# Redesigning a nanobody against a DUF1611 protein

The target is a DUF1611 domain-containing protein from a Candidatus Woesearchaeota archaeon.

Target sequence: MHPCAPPLFKKKIEEIYLNFLRIFLGMIEHYSFGEFIVDGKRFESNIVLLGKTVKPARYLPGHDLTLEDIKPLVDFEPEVIIIGTGAYGVMKVKDEIKRYVEERGIKLIIAETKKACDKYNELLRKGVKVAAFLHNTC

Starting nanobody, numbered sequentially along the chain: QVKLEESGGGLVQAGGSLRLSCAASGSTSSILAIGWFRQAPGKEREFVADILDSGRYTYYADSVKGRFTIYRDNYKNTVYLQMNSLKPEDTAVYYCNAEGYPTLNEYWGQGTQVTVSS

Folding the sequences together gives this model.
Amino acid sequence: MHPCAPPLFKKKIEEIYLNFLRIFLGMIEHYSFGEFIVDGKRFESNIVLLGKTVKPARYLPGHDLTLEDIKPLVDFEPEVIIIGTGAYGVMKVKDEIKRYVEERGIKLIIAETKKACDKYNELLRKGVKVAAFLHNTC
Amino acid sequence: QVKLEESGGGLVQAGGSLRLSCAASGSTSSILAIGWFRQAPGKEREFVADILDSGRYTYYADSVKGRFTIYRDNYKNTVYLQMNSLKPEDTAVYYCNAEGYPTLNEYWGQGTQVTVSS
């Protein structure tokens, strides 16, 4: 323990940790009901992931995903799209969305958000071009 | 439904080679990945290798990297595991596993025994 260490030494240690974390950019570090942590940032909203990029996503008052919600994922041209349906799987994915994705040759995965997070991290680690819409709550 | 049939197991001396085959049949158009797990007596089942349906992405357990190669013949819906430089520690029942989409359901073969003698 070096409580009296000069600021420069502390900054170098933090820089080493930050460089280590860059290996895991885009990885979902934590999910529980109402909370994601991605790239060290906390999200209380739904999130969209486009490879290693994360953005907050629209609140879904009726638990209904729309084509407008999925369009940024499709435009990213991933090999795989993952939809997380919430902690309890309440979000519905209508056939219209399934067809829209599949007609473009994109593989669609639909799972409860905890399982969706795990699969997203797995595919990202393998170098698959992957995108996700993850419902945070129900 | 997807059915998986393994073949190619057997007895081999240390340093030898075997090729395992996993033939997938049934509703195979919805398979995301096919791979291999193994289970030695008294141990938990462990991941060995897998290959995504596109054939472009392979992944290996550290214990088999450089010795085992997974590949597929899309024409036959068959995935192969070429096992080279076999060690007694590789002795196990090898199980083929497939993971489907969209719901990530899993299918398992019945297993094939690989025994590597000293």

Every structure and binding outcome here is computed, not measured.

## L52→V

Problem: The binder's L52, in CDR2, grazes target L123, K126 and V128. What does a shorter valine do?

Solution: The candidate is a poorer predicted binder than the start, so L52 stays. Valine brushes only K126, probably lacking the reach for the two nonpolar residues.

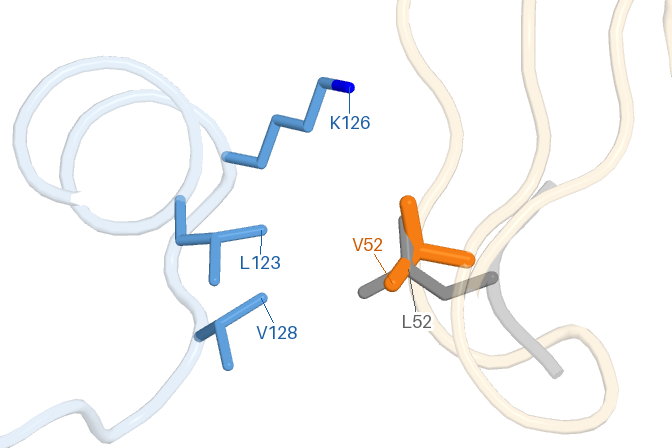
L52→V, with the old side chain gray, the new one orange, and target L123, K126 and V128 blue. These views use one predicted model apiece and draw its polar contacts as dashes; the discussion ignores those that don't recur across predictions.

## R56→F

Problem: R56 in CDR2 forms a salt bridge with target E79. What happens with an uncharged phenylalanine?

Solution: Predicted binding is about the same, and R56 stays. Phenylalanine makes no lasting target contact, which suggests that the salt bridge is dispensable.

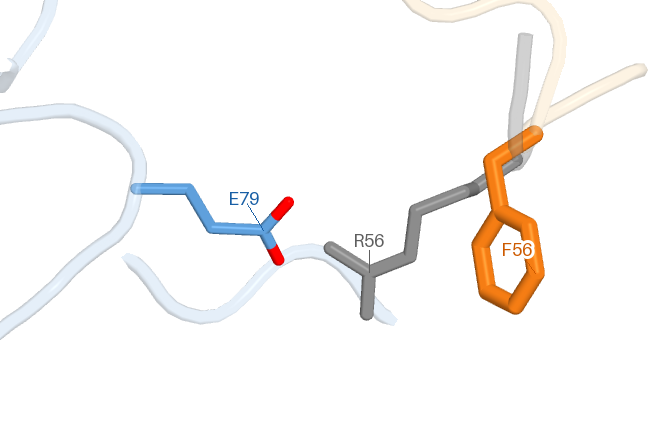
R56→F beside target E79.

## Y101→G/L104→N

Problem: In CDR3, Y101 rests against target K107, and L104 against I109, K115 and K119. How do glycine and asparagine compare?

Solution: They give a far poorer predicted binder and are dropped. No reliable bound arrangement emerges. Losing two large packing groups is a plausible cause, though their effects cannot be separated.

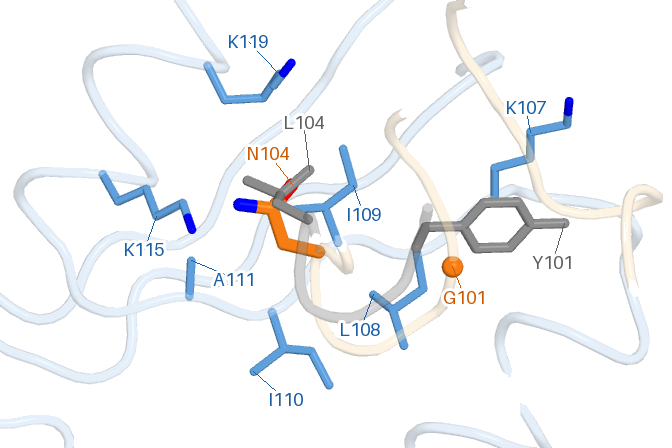
Y101→G/L104→N near target K107, I109, K115 and K119.

## Y59→F/Y101→K

Problem: Y59 in CDR2 lies against target K126, and Y101 against target K107. What if the first loses its hydroxyl and the second becomes lysine?

Solution: This is a much poorer predicted binder, so both tyrosines remain. The nanobody cannot be placed with confidence, leaving no contacts to explain why.

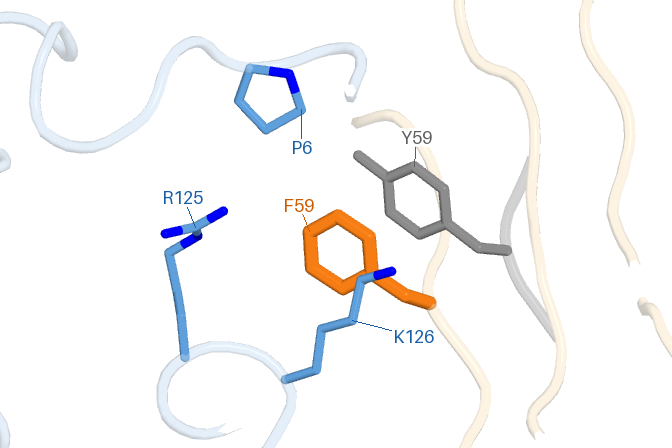
Y59→F near target P6, R125 and K126.

## Y101→K

Problem: What does lysine alone do in place of Y101, the ring against target K107?

Solution: The candidate is a poorer predicted binder and is set aside. K101 still meets K107, and binder L32 and P102 gain contact with target I109, but binder Y57 loses its hydrogen bond to target E79. Neighboring positive charges may be the cost. The milder loss suggests that Y59→F added harm in the previous pair.

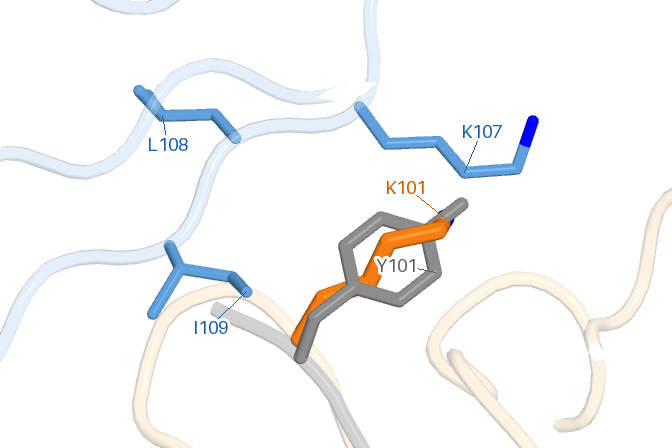
Y101→K beside target K107, L108 and I109.

## S30→N/L52→I

Problem: S30 in CDR1 has no stable target contact, while L52 skims target L123, K126 and V128. What follows from asparagine and isoleucine?

Solution: The pair makes a better predicted binder and becomes the best design so far. N30 still holds no contact, and I52 skims the same residues, so the contacts neither explain the gain nor assign it to one change.

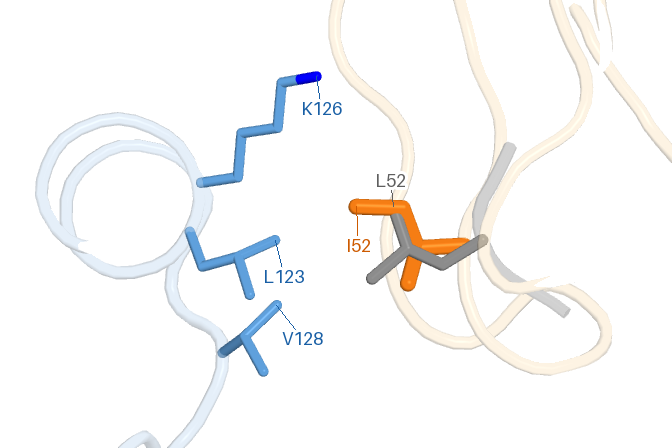
L52→I beside target L123, K126 and V128.

## Y57→F/Y101→P

Problem: Y57 in CDR2 hydrogen-bonds to target E79 and lies against it, G127 and V128; Y101 meets target K107. How do phenylalanine and proline fare?

Solution: Against the best design so far, this is a far poorer predicted binder, and it is discarded. Its placement is uncertain. Phenylalanine lacks the bonding hydroxyl and proline may distort CDR3, so either could contribute.

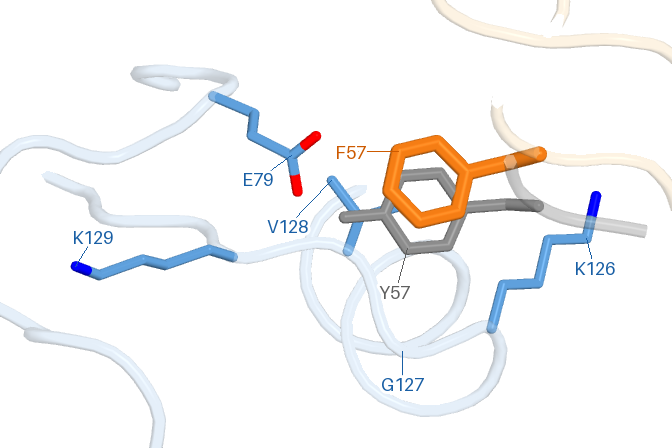
Y57→F near target E79, G127 and V128.

## Y57→Q/Y59→W

Problem: Y57 bonds to target E79 and covers G127 and V128, while Y59 leans on target K126. What about glutamine and tryptophan here?

Solution: The result is a poorer predicted binder, and neither change is kept. W59 still leans on K126, but Q57 only grazes E79 and K126 through V128. The lost packing and hydrogen bond at 57 offer a possible explanation.

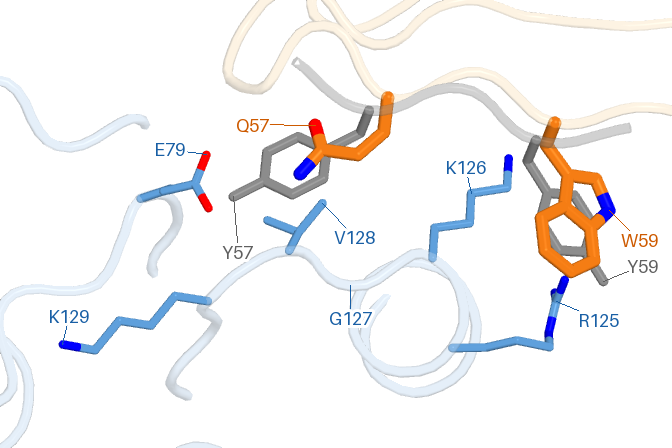
Y57→Q/Y59→W near target E79, K126, G127 and V128.

## Y101→D

Problem: Y101 sits against the positively charged target K107. What does a negatively charged aspartate do there?

Solution: It yields a far poorer predicted binder, so tyrosine stays. No dependable complex is modelled. The position probably needs a side chain that lies along the lysine's hydrocarbon stem, which a short carboxylate does badly.

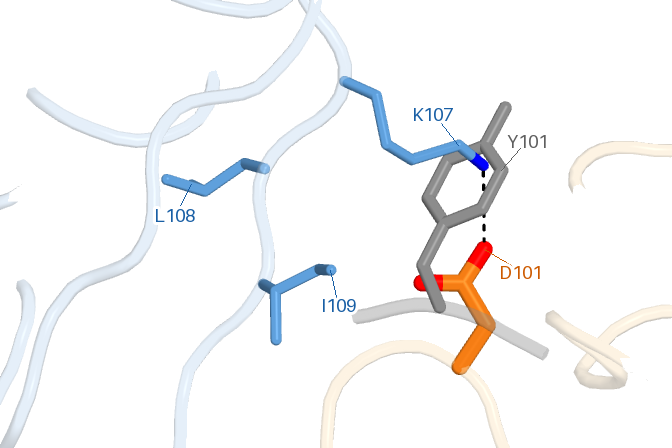
Y101→D beside target K107, L108 and I109.

## R56→G

Problem: R56 pairs with target E79. What if glycine removes the side chain altogether?

Solution: A poorer predicted binder results, and R56 is retained. G56 has no steady partner on the target. Since phenylalanine gave up the same salt bridge without evident cost, glycine's extra flexibility in CDR2 is the likelier cause.

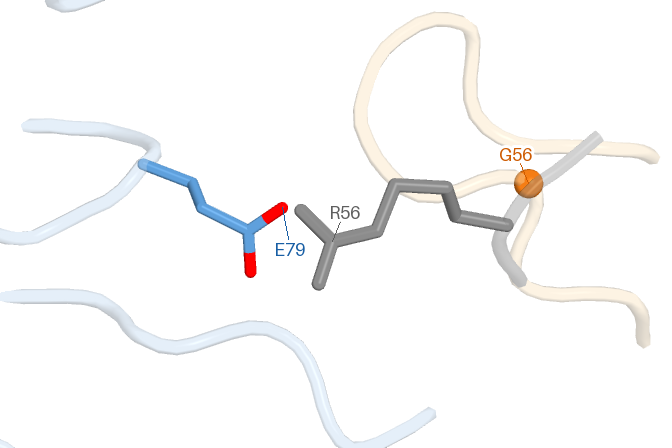
R56→G beside target E79.

## Y57→V/Y59→Q

Problem: Y57 contacts target E79, G127 and V128, and Y59 contacts target K126. What happens when valine and glutamine replace the rings?

Solution: This candidate is a poorer predicted binder and is not kept. V57 sits against K126 and V128, and Q59 still reaches K126. Losing position 57's contacts with E79 and G127 may matter, although neither change is tested alone.

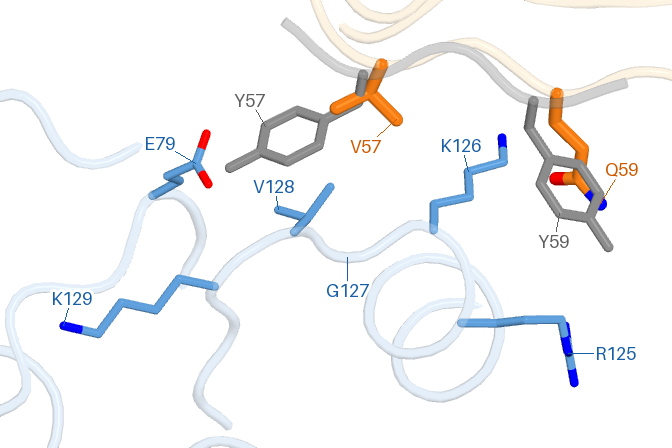
Y57→V/Y59→Q near target E79, K126, G127 and V128.

## G100→L/T103→Y

Problem: In CDR3, G100 makes no lasting contact, and T103 brushes target I110 and K115. What do larger side chains do?

Solution: Together they give a better predicted binder, now the best design so far. Y103 packs against I110 and hydrogen-bonds to target K98, plausibly helping through both ring and hydroxyl. L100 finds no steady partner but might stiffen the loop, so the credit cannot be divided.

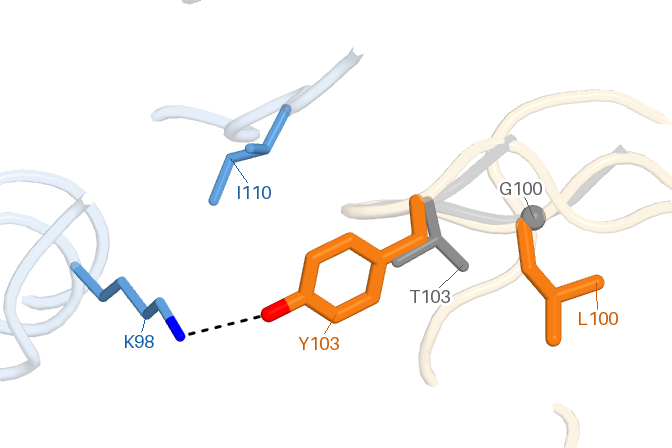
G100→L/T103→Y with target K98 and I110.

## I52→Y/E99→Y

Problem: I52 lightly touches target L123, K126 and V128. E99 in CDR3 forms a salt bridge with target K119 but lies near the like-charged E122. What if both become tyrosine?

Solution: The candidate is a much poorer predicted binder and is dropped. Y52 hydrogen-bonds to E122 and presses on L123, K126 and V128, while Y99 has no stable contact. The lost salt bridge may outweigh those gains, or the ring at 52 may strain the fit.

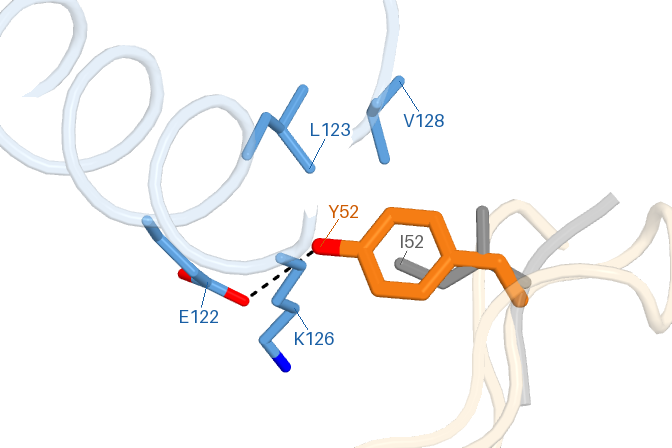
I52→Y beside target E122, L123, K126 and V128.

## Y101→L

Problem: How does leucine compare with the Y101 ring that rests on target K107?

Solution: It makes about as good a predicted binder, and Y101 stays. L101 contacts both K107 and I109. Set beside lysine and aspartate, this suggests that uncharged bulk matters more than aromaticity.

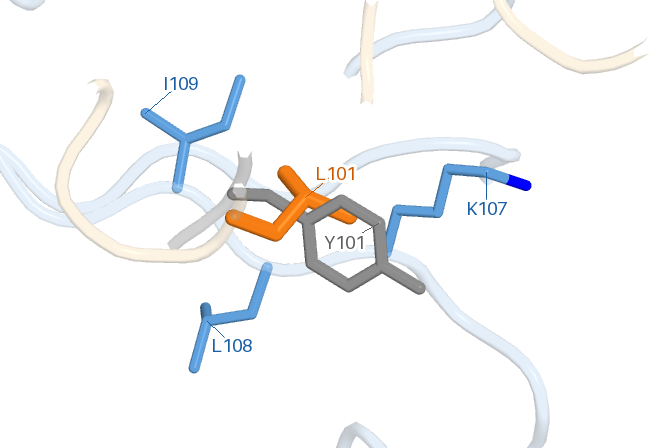
Y101→L beside target K107, L108 and I109.

## R56→L/L104→K

Problem: R56 pairs with target E79, and L104 nestles among target I109, K115 and K119. What comes of leucine at 56 and lysine at 104?

Solution: The pair is a far poorer predicted binder and is rejected. No trustworthy binding arrangement appears. Because position 56 tolerates phenylalanine, suspicion falls on the positive charge placed between two target lysines, though that change is not isolated.

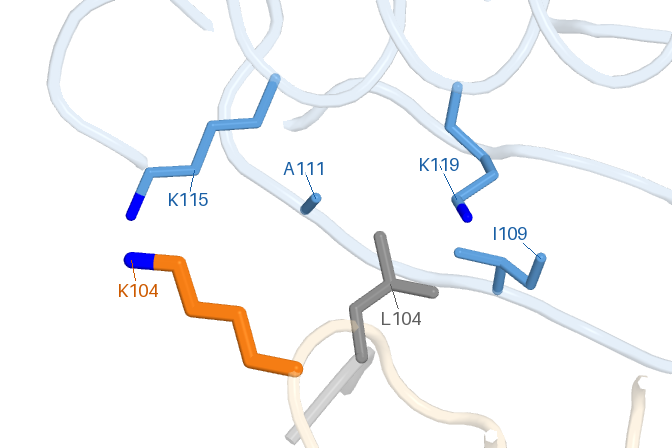
L104→K near target I109, K115 and K119.

## D50→V/P102→I

Problem: D50 in CDR2 forms a salt bridge with target K126, near the like-charged E122. P102 in CDR3 rests on target I110, and their backbones share a hydrogen bond. How do valine and isoleucine fare?

Solution: They produce a far poorer predicted binder, and neither is kept. V50 only grazes K126. I102 keeps the backbone bond and spreads over target L108 through I110. Binder I52 gains packing against K126, and Y101 against target V80 and I109. These additions apparently cannot offset losing the salt bridge, proline's rigidity, or both.

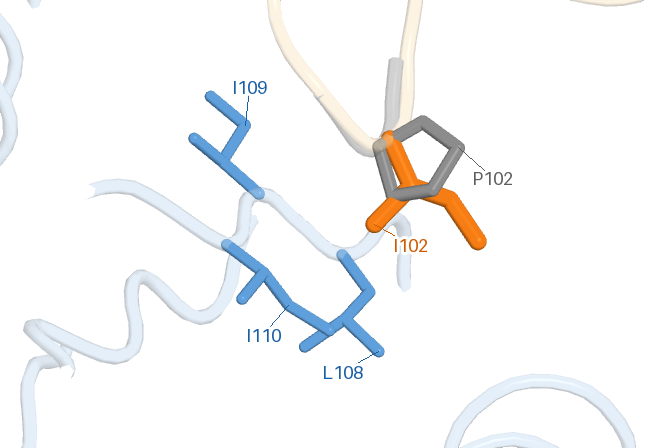
P102→I beside target L108, I109 and I110.

## D53→S

Problem: D53 in CDR2 forms a salt bridge with target K107 while sitting near the acidic E79. What does a neutral serine do?

Solution: Predicted binding hardly moves, so D53 stays. S53 just brushes both residues, and binder R56 gains packing against E79. Losing an attraction and a repulsion together may roughly cancel out.

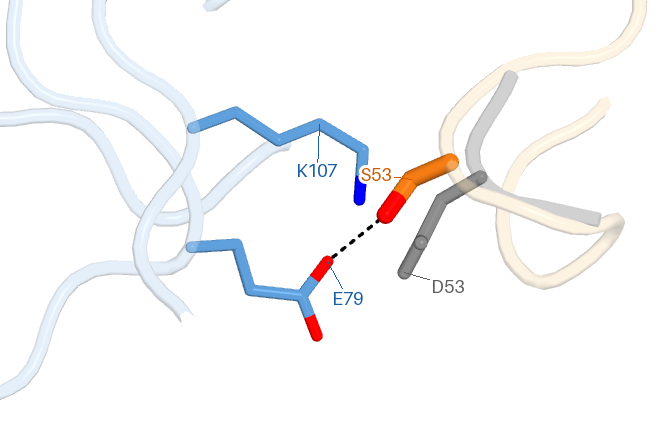
D53→S near target E79 and K107.

## A33→F

Problem: A33 in CDR1 has no steady contact with the target. What happens when a phenyl ring is added?

Solution: The candidate is a better predicted binder, and the change is kept. F33 lies against target L123 and K126, probably covering nonpolar surface that alanine cannot reach. Binder L32 and D53 gain packing against target K107, and I52 against target E79, although binder Y57 loses its hydrogen bond to E79.

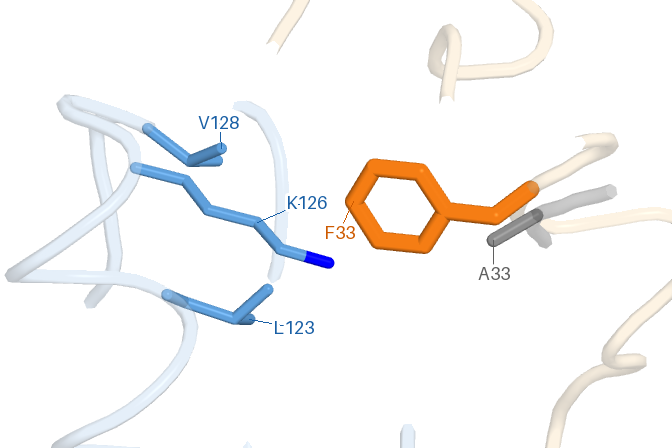
A33→F beside target L123, K126 and V128.

## The resulting design

The overall best carries S30→N/A33→F/L52→I/G100→L/T103→Y. It is a far better predicted binder than the start, with a confidently modelled interface.

Final sequence: QVKLEESGGGLVQAGGSLRLSCAASGSTSNILFIGWFRQAPGKEREFVADIIDSGRYTYYADSVKGRFTIYRDNYKNTVYLQMNSLKPEDTAVYYCNAELYPYLNEYWGQGTQVTVSS

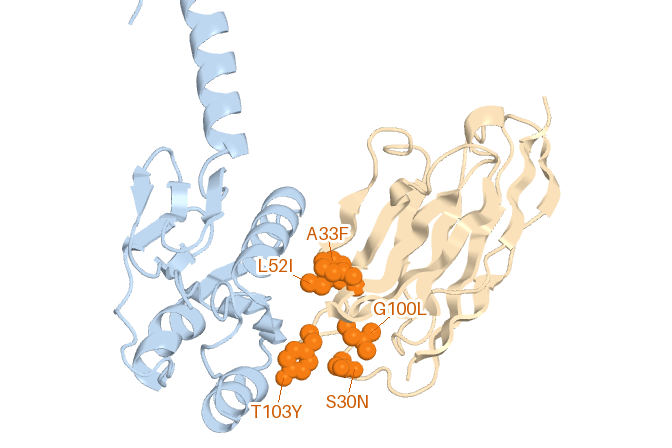
The final complex, with the target pale blue, the binder pale orange and the changed side chains as orange spheres.

## What this target wants from a binder

Along the target strand from K107 to I110, the predictions favor uncharged packing groups in CDR3: tyrosine or leucine at 101, P102 with its backbone hydrogen bond, Y103 reaching target K98, and L104 against target I109, K115 and K119. The target's lysines appear to serve as packing surfaces as well as charges.

Around target L123 through V128, they favor aromatic rings at binder positions 33, 57 and 59. The best design also keeps salt bridges from binder D50 to target K126 and from binder E99 to target K119. Of these five positions, only 33 is tested alone, and the support for N30, I52, L100, P102, Y103 and L104 likewise comes from paired changes.

The predictions disfavor either charge at binder position 101, glycine at 56, valine at 52 and probably polar residues at 104. They also argue against judging a design by added contacts, since both candidates that gain packing while giving up the D50 or E99 salt bridge are far poorer predicted binders.